Minibinder variants against small ribosomal subunit protein bS6

The target was the bacterial small ribosomal subunit protein bS6.

Target sequence: MRKYELMLILNPELGDAGAATLLAEVKTELEAVGTKIDKEDIWGVKDLAYKINNSKTGYYVLFNLSLEKGDFFAVTNHFNLKKDIWRNMFVRLED

Starting binder sequence: GKKIRVRKYKLPNKPIGNSKNPDEFSKEEKILVIEVYSQFNYREGEVVKLRKEDGKIIVEIFEEDEDEPSAIMILNPDGTVIIIDLN

In silico complex, binder last:
Amino acid sequence: MRKYELMLILNPELGDAGAATLLAEVKTELEAVGTKIDKEDIWGVKDLAYKINNSKTGYYVLFNLSLEKGDFFAVTNHFNLKKDIWRNMFVRLED
Amino acid sequence: GKKIRVRKYKLPNKPIGNSKNPDEFSKEEKILVIEVYSQFNYREGEVVKLRKEDGKIIVEIFEEDEDEPSAIMILNPDGTVIIIDLN
Repeated sequence: MRKYELMLILNPELGDAGAATLLAEVKTELEAVGTKIDKEDIWGVKDLAYKINNSKTGYYVLFNLSLEKGDFFAVTNHFNLKKDIWRNMFVRLED
Repeated sequence: GKKIRVRKYKLPNKPIGNSKNPDEFSKEEKILVIEVYSQFNYREGEVVKLRKEDGKIIVEIFEEDEDEPSAIMILNPDGTVIIIDLN
């Protein structure tokens, strides 16, 4: 069982309700490839170091994930196609 | 010829703040890492390992299930980013 963090920057104009809807899609896609979601940590709207889509803010979310086998290739492909998921980064933690 | 390529960039904004706890990353440090990493993300399915070394943030970039990094990104306190391609 490998442990990961997934960090997302979402479009802050979604608001909390719009972000929750998008995150439900994210969680469904993670689970479809065998990922267990151990924790969801919503940080909310934060200042960006660099503008994204001419915005000085982003909506930050961190997930703690477990995956027994496989990778995140298909999930990352899907995230990169969603216009309101501005950034994603998977961090592998020590086992 | 050598297969290692080194690329250097200067961040347009302020560099990384103090790296107080070498064993843990603060929210601010994680925010900086994803923002910088995302400017150089080349492949689907990448995962990273993070560590701190001598006031620097080291981002090791792995493709899919590889056991060795394909690239290393180094975030220096002065705002310099070094990318080492380990082809």

All structures and outcomes here were computed rather than measured, and real binding may differ.

Applied to the starting binder, the first reference, Ile34Val/Glu46Leu/Val48Leu was predicted to disfavor binding. In the binder's first helix, Ile34 had lain against target Met7, Ile9, Arg87, Asn88 and Met89, and the shorter valine no longer reached Arg87 or Asn88. Leu48 kept the binder's backbone hydrogen bonds to target Phe90 and Arg92, but neighboring Val47 lost its packing on that phenylalanine. Position 46 only grazed the target either way. Looser packing may explain the result, though no swap was isolated.

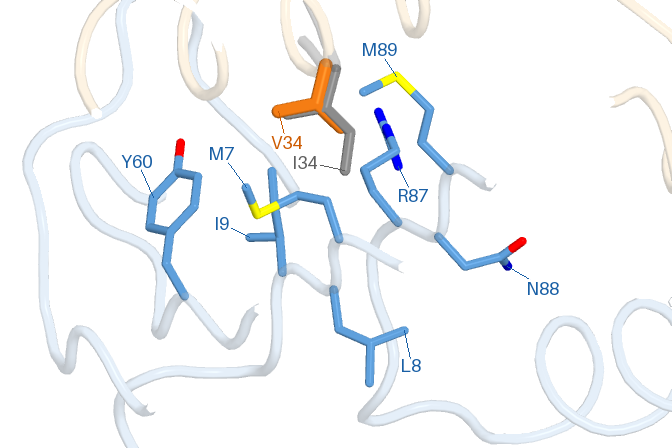
Ile34Val near target Met7, Ile9, Arg87 and Met89, with the old side chain gray, the new one orange and target residues blue. The close-ups each come from a single predicted structure, whose polar contacts are dashed; only those that persist from model to model count as bonds in the text.

Introduced into the reference, Asn13Ile/Val33Trp was a large predicted setback. In a binder loop, Ile13 settled against target Ala49, which the asparagine had only brushed. On the helix, Trp33 met target Met89 just as valine had, gaining no partner for its bulk, and binder Glu44 came away from target Phe73. The indole may have been too large, but the contacts did not explain so steep a drop.

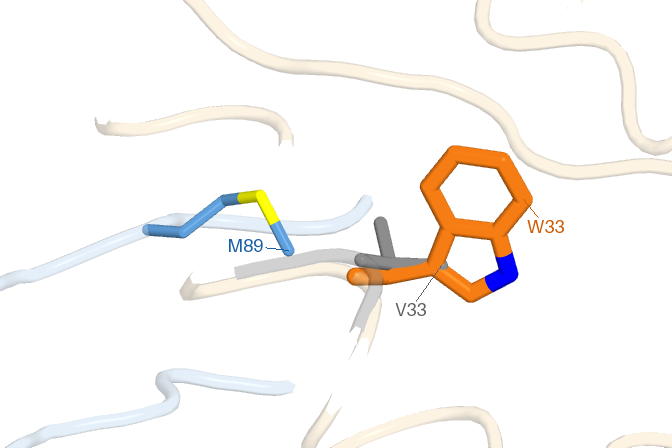
Val33Trp beside target Met89.

Adding Lys49Gln/Glu64Asp was expected to make binding no different. On the binder's second strand, Gln49 replaced a positive charge near target Arg92 with a hydrogen bond to it. In a loop, Asp64 withdrew from the like-charged target Asp71. Relieving these repulsions brought no evident benefit, perhaps because water already screened them.

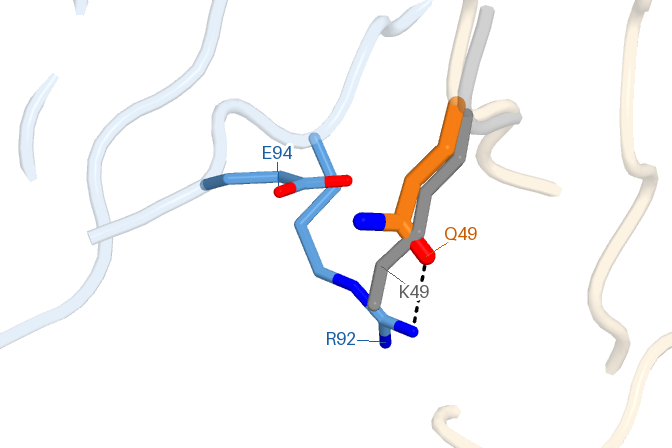
Lys49Gln with target Arg92 and Glu94.

The Ile34Val/Val47Thr variant kept its predicted affinity. Val34 again fell short of target Arg87 and Asn88. On the binder's strand, Thr47 retained valine's packing on target Tyr4 and Phe90, added Phe72 and hydrogen-bonded to Arg92. That arginine also picked up contacts with binder Phe62 and the backbone of Glu64 and Glu66. Either these gains offset the smaller residue at 34, or valine there cost little.

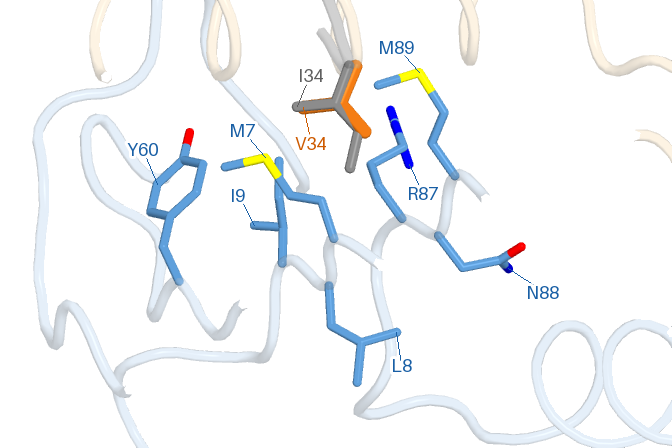
Ile34Val among target Met7, Ile9, Arg87, Asn88 and Met89.

Glu44Asp/Glu64Gln, both in binder loops, was binding-neutral in the prediction. Asp44 stayed against target Phe73, Thr76 and Asn77 and added hydrogen bonds to Asn77 and Asn80. Gln64 exchanged the repulsion from target Asp71 for packing on Phe73. The new hydrogen bonds may have done little more than replace bonds to water.

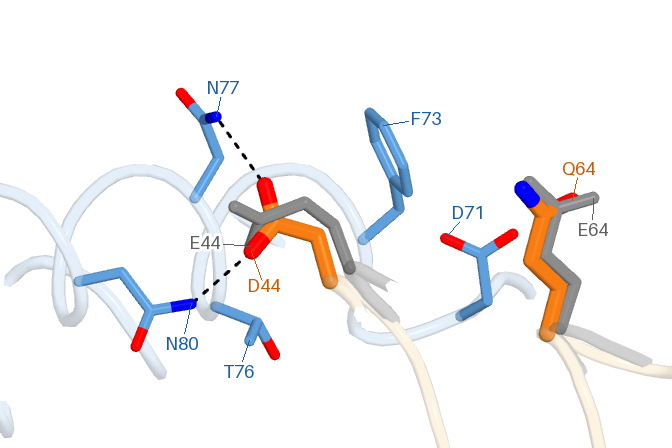
Glu44Asp and Glu64Gln near target Asp71, Phe73, Thr76, Asn77 and Asn80.

Ile31Phe/Val33Leu/Gln39Phe, all in the binder's first helix, was a modelled setback. Phe31 kept isoleucine's contacts with target Trp43 and Tyr60 but lost Met7. Leu33 only skimmed target Met89, and Phe39 gave up glutamine's faint contact with target Tyr50. Binder Lys30 also left target Trp43, and binder Glu44 left Thr76. Larger hydrophobic side chains thus packed less well, suggesting that shape mattered more than size.

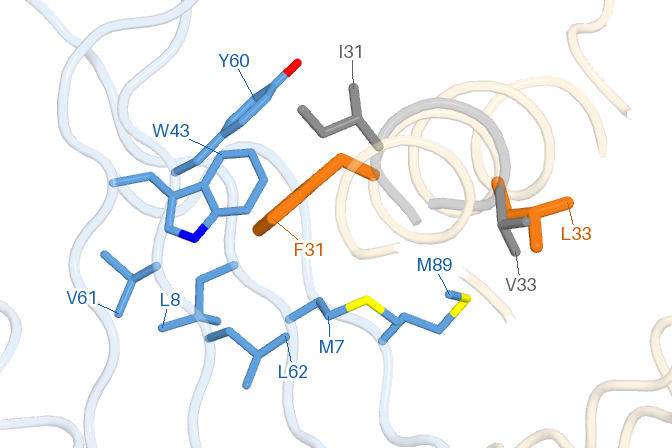
Ile31Phe and Val33Leu with target Met7, Trp43, Tyr60 and Met89.

Adding Asn13Ile/Glu35Trp/Gly45Asn was expected to make binding weaker. From the helix, Glu35 had packed on target Leu48 and Ala49 and hydrogen-bonded to the Ala49 backbone and to Tyr60. Trp35 lay against target Ala49 and Tyr50 without those bonds, so it may have fitted the site poorly. In the binder's loops, Ile13 found no lasting partner, and Asn45 rested on target Phe73 while Glu44 lost its packing on that target helix.

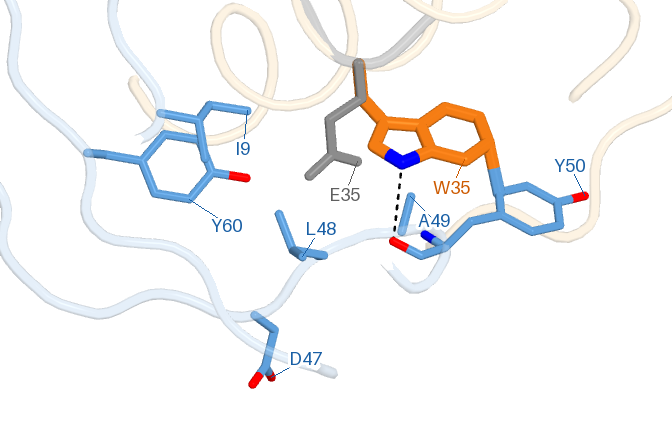
Glu35Trp near target Leu48, Ala49, Tyr50 and Tyr60.

The Gly17Ile/Ile31Met variant gained predicted affinity and became the reference. Met31 kept target Trp43 and Tyr60 and traded Met7 for Lys46. Its flexible, unbranched chain plausibly suited the space beside those aromatic rings. Binder loop position 17 made no steady contact before or after, although an indirect effect could not be excluded. The gain came even though binder Glu44 let go of target Phe73, Thr76 and Asn77.

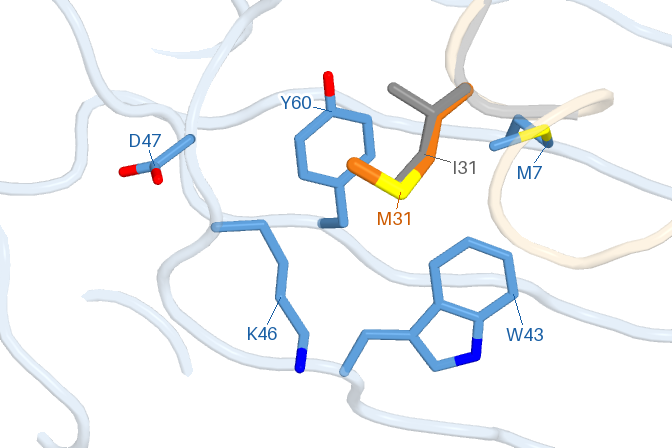
Ile31Met with target Met7, Trp43, Lys46 and Tyr60.

Applied to this new reference, Ser19Tyr/Glu35Asp was computed to be binding-neutral. Binder loop position 19 stayed clear of the target. Asp35 preserved the hydrogen bonds to the target's Ala49 backbone and Tyr60, while losing the packing on Leu48 and a bond to the Tyr50 backbone that glutamate made in this reference. The shorter acid apparently did enough of the same job.

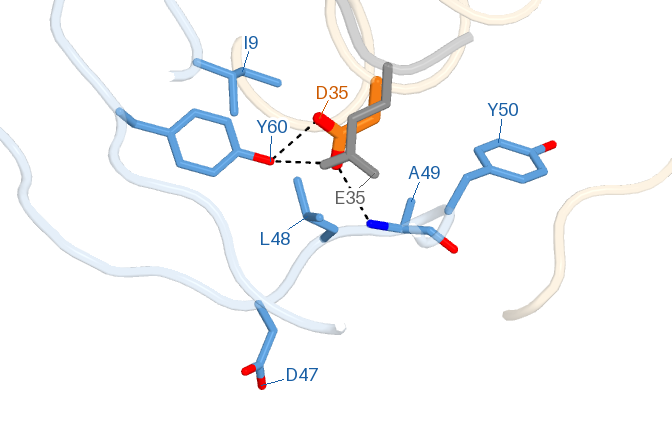
Glu35Asp beside target Leu48, Ala49, Tyr50 and Tyr60.

Lys30Arg/Glu35Leu was a severe predicted setback. On the helix, Lys30 had formed a salt bridge with target Glu5 and packed on Met7 and Trp43. Arginine kept the charge in a bulkier group, while leucine removed the carboxylate at 35. The variant could not be placed on the target with confidence, so there were no reliable new contacts to explain the loss.

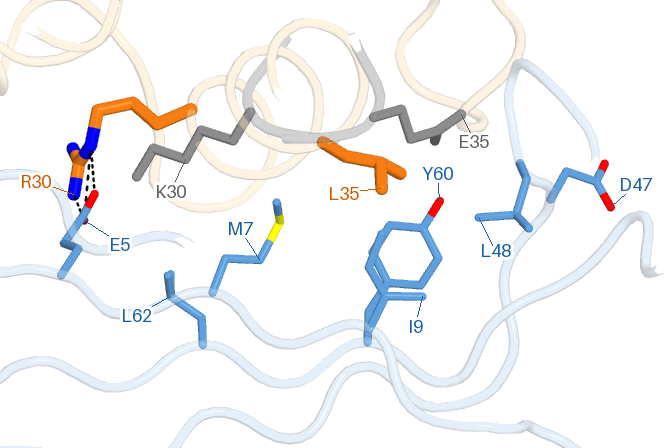
Lys30Arg and Glu35Leu with target Glu5, Met7, Ile9, Leu48 and Tyr60.

Adding Lys30Glu/Glu35Asp was expected to make binding much weaker. Glu30 put a negative charge next to target Glu5, turning the salt bridge into a repulsion, and lost the packing on Met7 and Trp43. Asp35 still hydrogen-bonded to target Ala49 and Tyr60. Since it had been tolerated alongside Ser19Tyr, the charge reversal was the likelier cause.

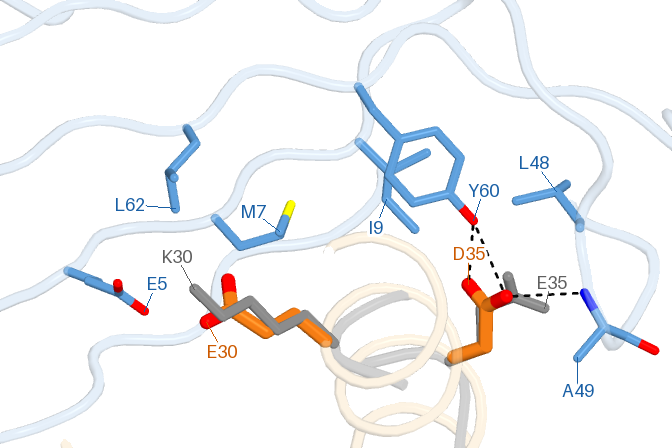
Lys30Glu and Glu35Asp near target Glu5, Met7, Ala49 and Tyr60.

The Ser38Thr/Glu44Pro variant gained affinity in the model and was carried forward as the reference. On the helix, Thr38 kept serine's packing on target Arg87 and added a hydrogen bond to it. Pro44 brought its loop back against target Phe73 and Thr76, and nearby binder Tyr42 formed hydrogen bonds with target Asn80 and Asn88. Proline may have stiffened the loop in a useful shape, but the swaps were not tested separately.

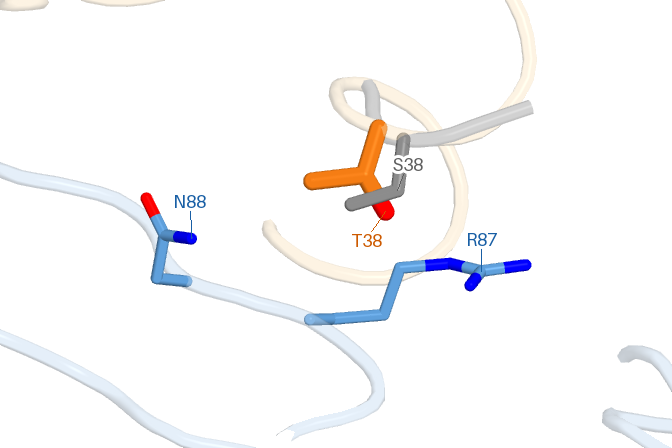
Ser38Thr with target Arg87 and Asn88.

Applied to that reference, Leu11Met/Met31Tyr/Leu50Ser was predicted to disfavor binding strongly. Met11, in a binder loop, kept only a glancing contact with target Tyr50, and Ser50 on the binder's strand lost leucine's packing on target Val91. Tyr31 had the same partners as methionine, but further along the helix Ile34 and Thr38 loosened their hold on target Arg87. Lost hydrophobic contact and a helix nudged by the ring could both have contributed.

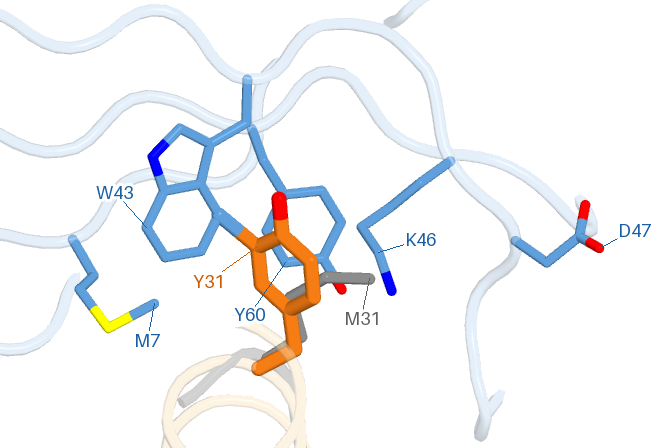
Met31Tyr beside target Trp43, Lys46 and Tyr60.

Phe25Leu/Glu35Leu was a neutral change for predicted binding. Binder loop position 25 had no steady target contact. Leu35 gave up glutamate's hydrogen bonds to target Ala49 and Tyr60 but nestled among Ile9, Leu48, Ala49, Tyr50 and Ile52. The binder's backbone bonded to target Tyr60 through Met31 and to Tyr50 through Leu35 and Val36. Hydrophobic packing seemed able to stand in for the acid, which cast suspicion on Arg30 in the earlier Lys30Arg/Glu35Leu variant.

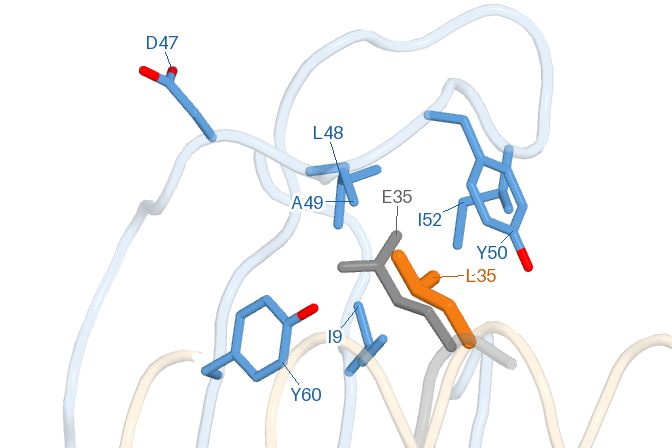
Glu35Leu among target Ile9, Leu48, Ala49, Tyr50 and Ile52.

Adding Glu35Leu/Glu63Lys was expected to make binding far weaker. Leu35 packed as in the preceding variant, and binder loop position 63 made no steady contact with either charge. However, binder Asp65 lost its salt bridge to target Arg2, and binder Leu11 left target Tyr50. A lysine in this acidic loop may have disturbed the salt bridge indirectly.

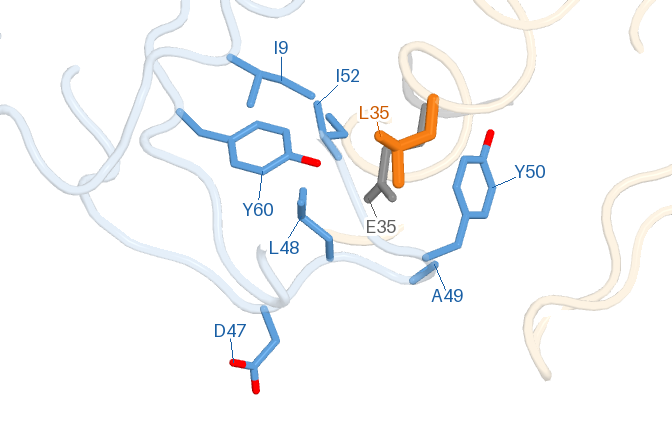
Glu35Leu with target Ile9, Leu48, Tyr50, Ile52 and Tyr60.

The Glu35Leu/Asn41Ala/Phe62Tyr variant gained predicted affinity and became the reference. Leu35 again occupied the hydrophobic patch around target Ile9, Leu48 and Ile52, with the same backbone hydrogen bonds nearby. Neither position 41 in the binder's helix nor position 62 in its third strand made steady target contact, before or after. Leu35 had not brought a gain with other partners, so these swaps may have helped through the binder's own fold, something the contacts could not show.

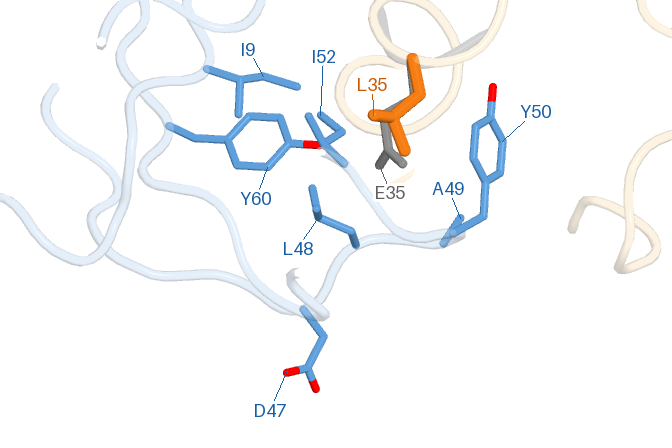
Glu35Leu near target Ile9, Leu48, Ala49, Tyr50 and Ile52.

Leu35Arg/Phe40Leu was computed to disfavor binding sharply against this reference. Arg35 hydrogen-bonded to the backbone of target Tyr50 and Lys51, but abandoned Ile9, Leu48 and Ala49 and brought a positive charge close to Arg87. The backbone bonds from binder Met31 and Val36 disappeared, and Leu40 on the helix lost phenylalanine's light touch on target Tyr50. Repulsion combined with poorer packing was a plausible cause.

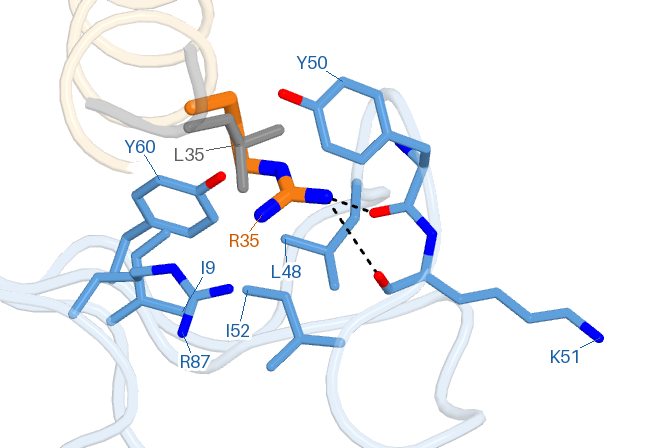
Leu35Arg with target Ile9, Tyr50, Lys51, Ile52 and Arg87.

Lys30Gln/Ile34Lys/Asp65Asn was a large predicted setback, and the binder adopted a different pose. Gln30 and Asn65 lost the salt bridges to target Glu5 and Arg2, respectively. Lys34 left isoleucine's site around target Met7, Ile9 and Met89, pairing instead with Glu5 and leaning on Trp43. Placing a charge at a tightly packed position while removing these electrostatic anchors probably made the original pose untenable.

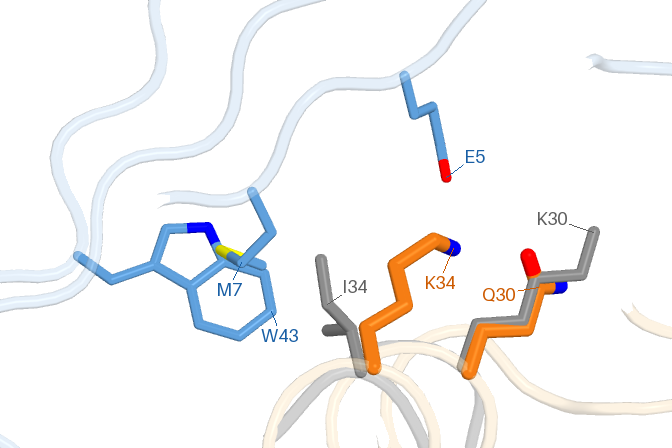
Lys30Gln and Ile34Lys with target Glu5, Met7 and Trp43, the old binder laid onto the new pose.

The best design overall was the Glu35Leu/Asn41Ala/Phe62Tyr variant, which also carried Gly17Ile/Ile31Met and Ser38Thr/Glu44Pro. It was predicted to bind far better than the starting binder, with a confidently modelled interface.

Final binder sequence: GKKIRVRKYKLPNKPIINSKNPDEFSKEEKMLVILVYTQFAYRPGEVVKLRKEDGKIIVEIYEEDEDEPSAIMILNPDGTVIIIDLN

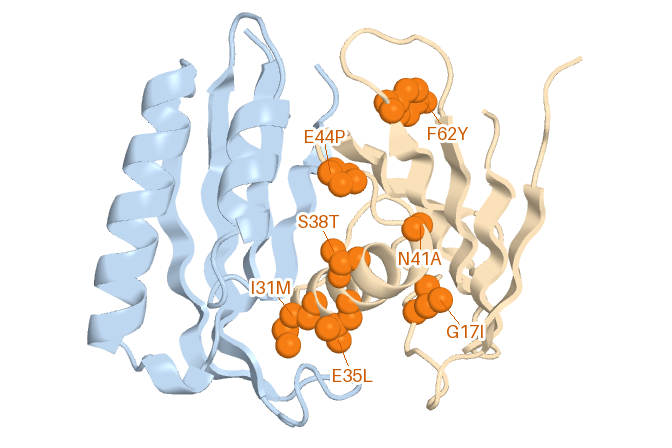
The final complex, with the target pale blue, the binder pale orange and side chains that differ from the start as orange spheres.

The predictions favored a binder whose first helix fitted closely against the target's strands and adjoining loop. That meant lysine at 30 to pair with target Glu5, methionine at 31 beside target Trp43 and Tyr60, and a compact valine at 33 on target Met89. Position 34 suited an aliphatic residue, with isoleucine reaching further than valine across the surface from target Met7 to Arg87. Position 35 accepted either an acid that hydrogen-bonded or a leucine packed among target Ile9, Leu48 and Ile52. Beyond these, the best design had Thr38 bonded to target Arg87 and Tyr42 to target Asn80 and Asn88.

The predictions also favored keeping the binder's second strand paired with the target, with Val48 bonded backbone to backbone with target Phe90 and Arg92, Leu50 on target Val91, and loop residue Asp65 bridged to target Arg2. Extra hydrogen bonds or charge relief at binder positions 44, 49 and 64 brought no predicted gain. The swaps to avoid, though judged only in combinations, were any of the tested replacements for Lys30, aromatic rings at 31, larger residues at 33, positive charges at 34, 35 or 63, tryptophan at 35 and serine at 50.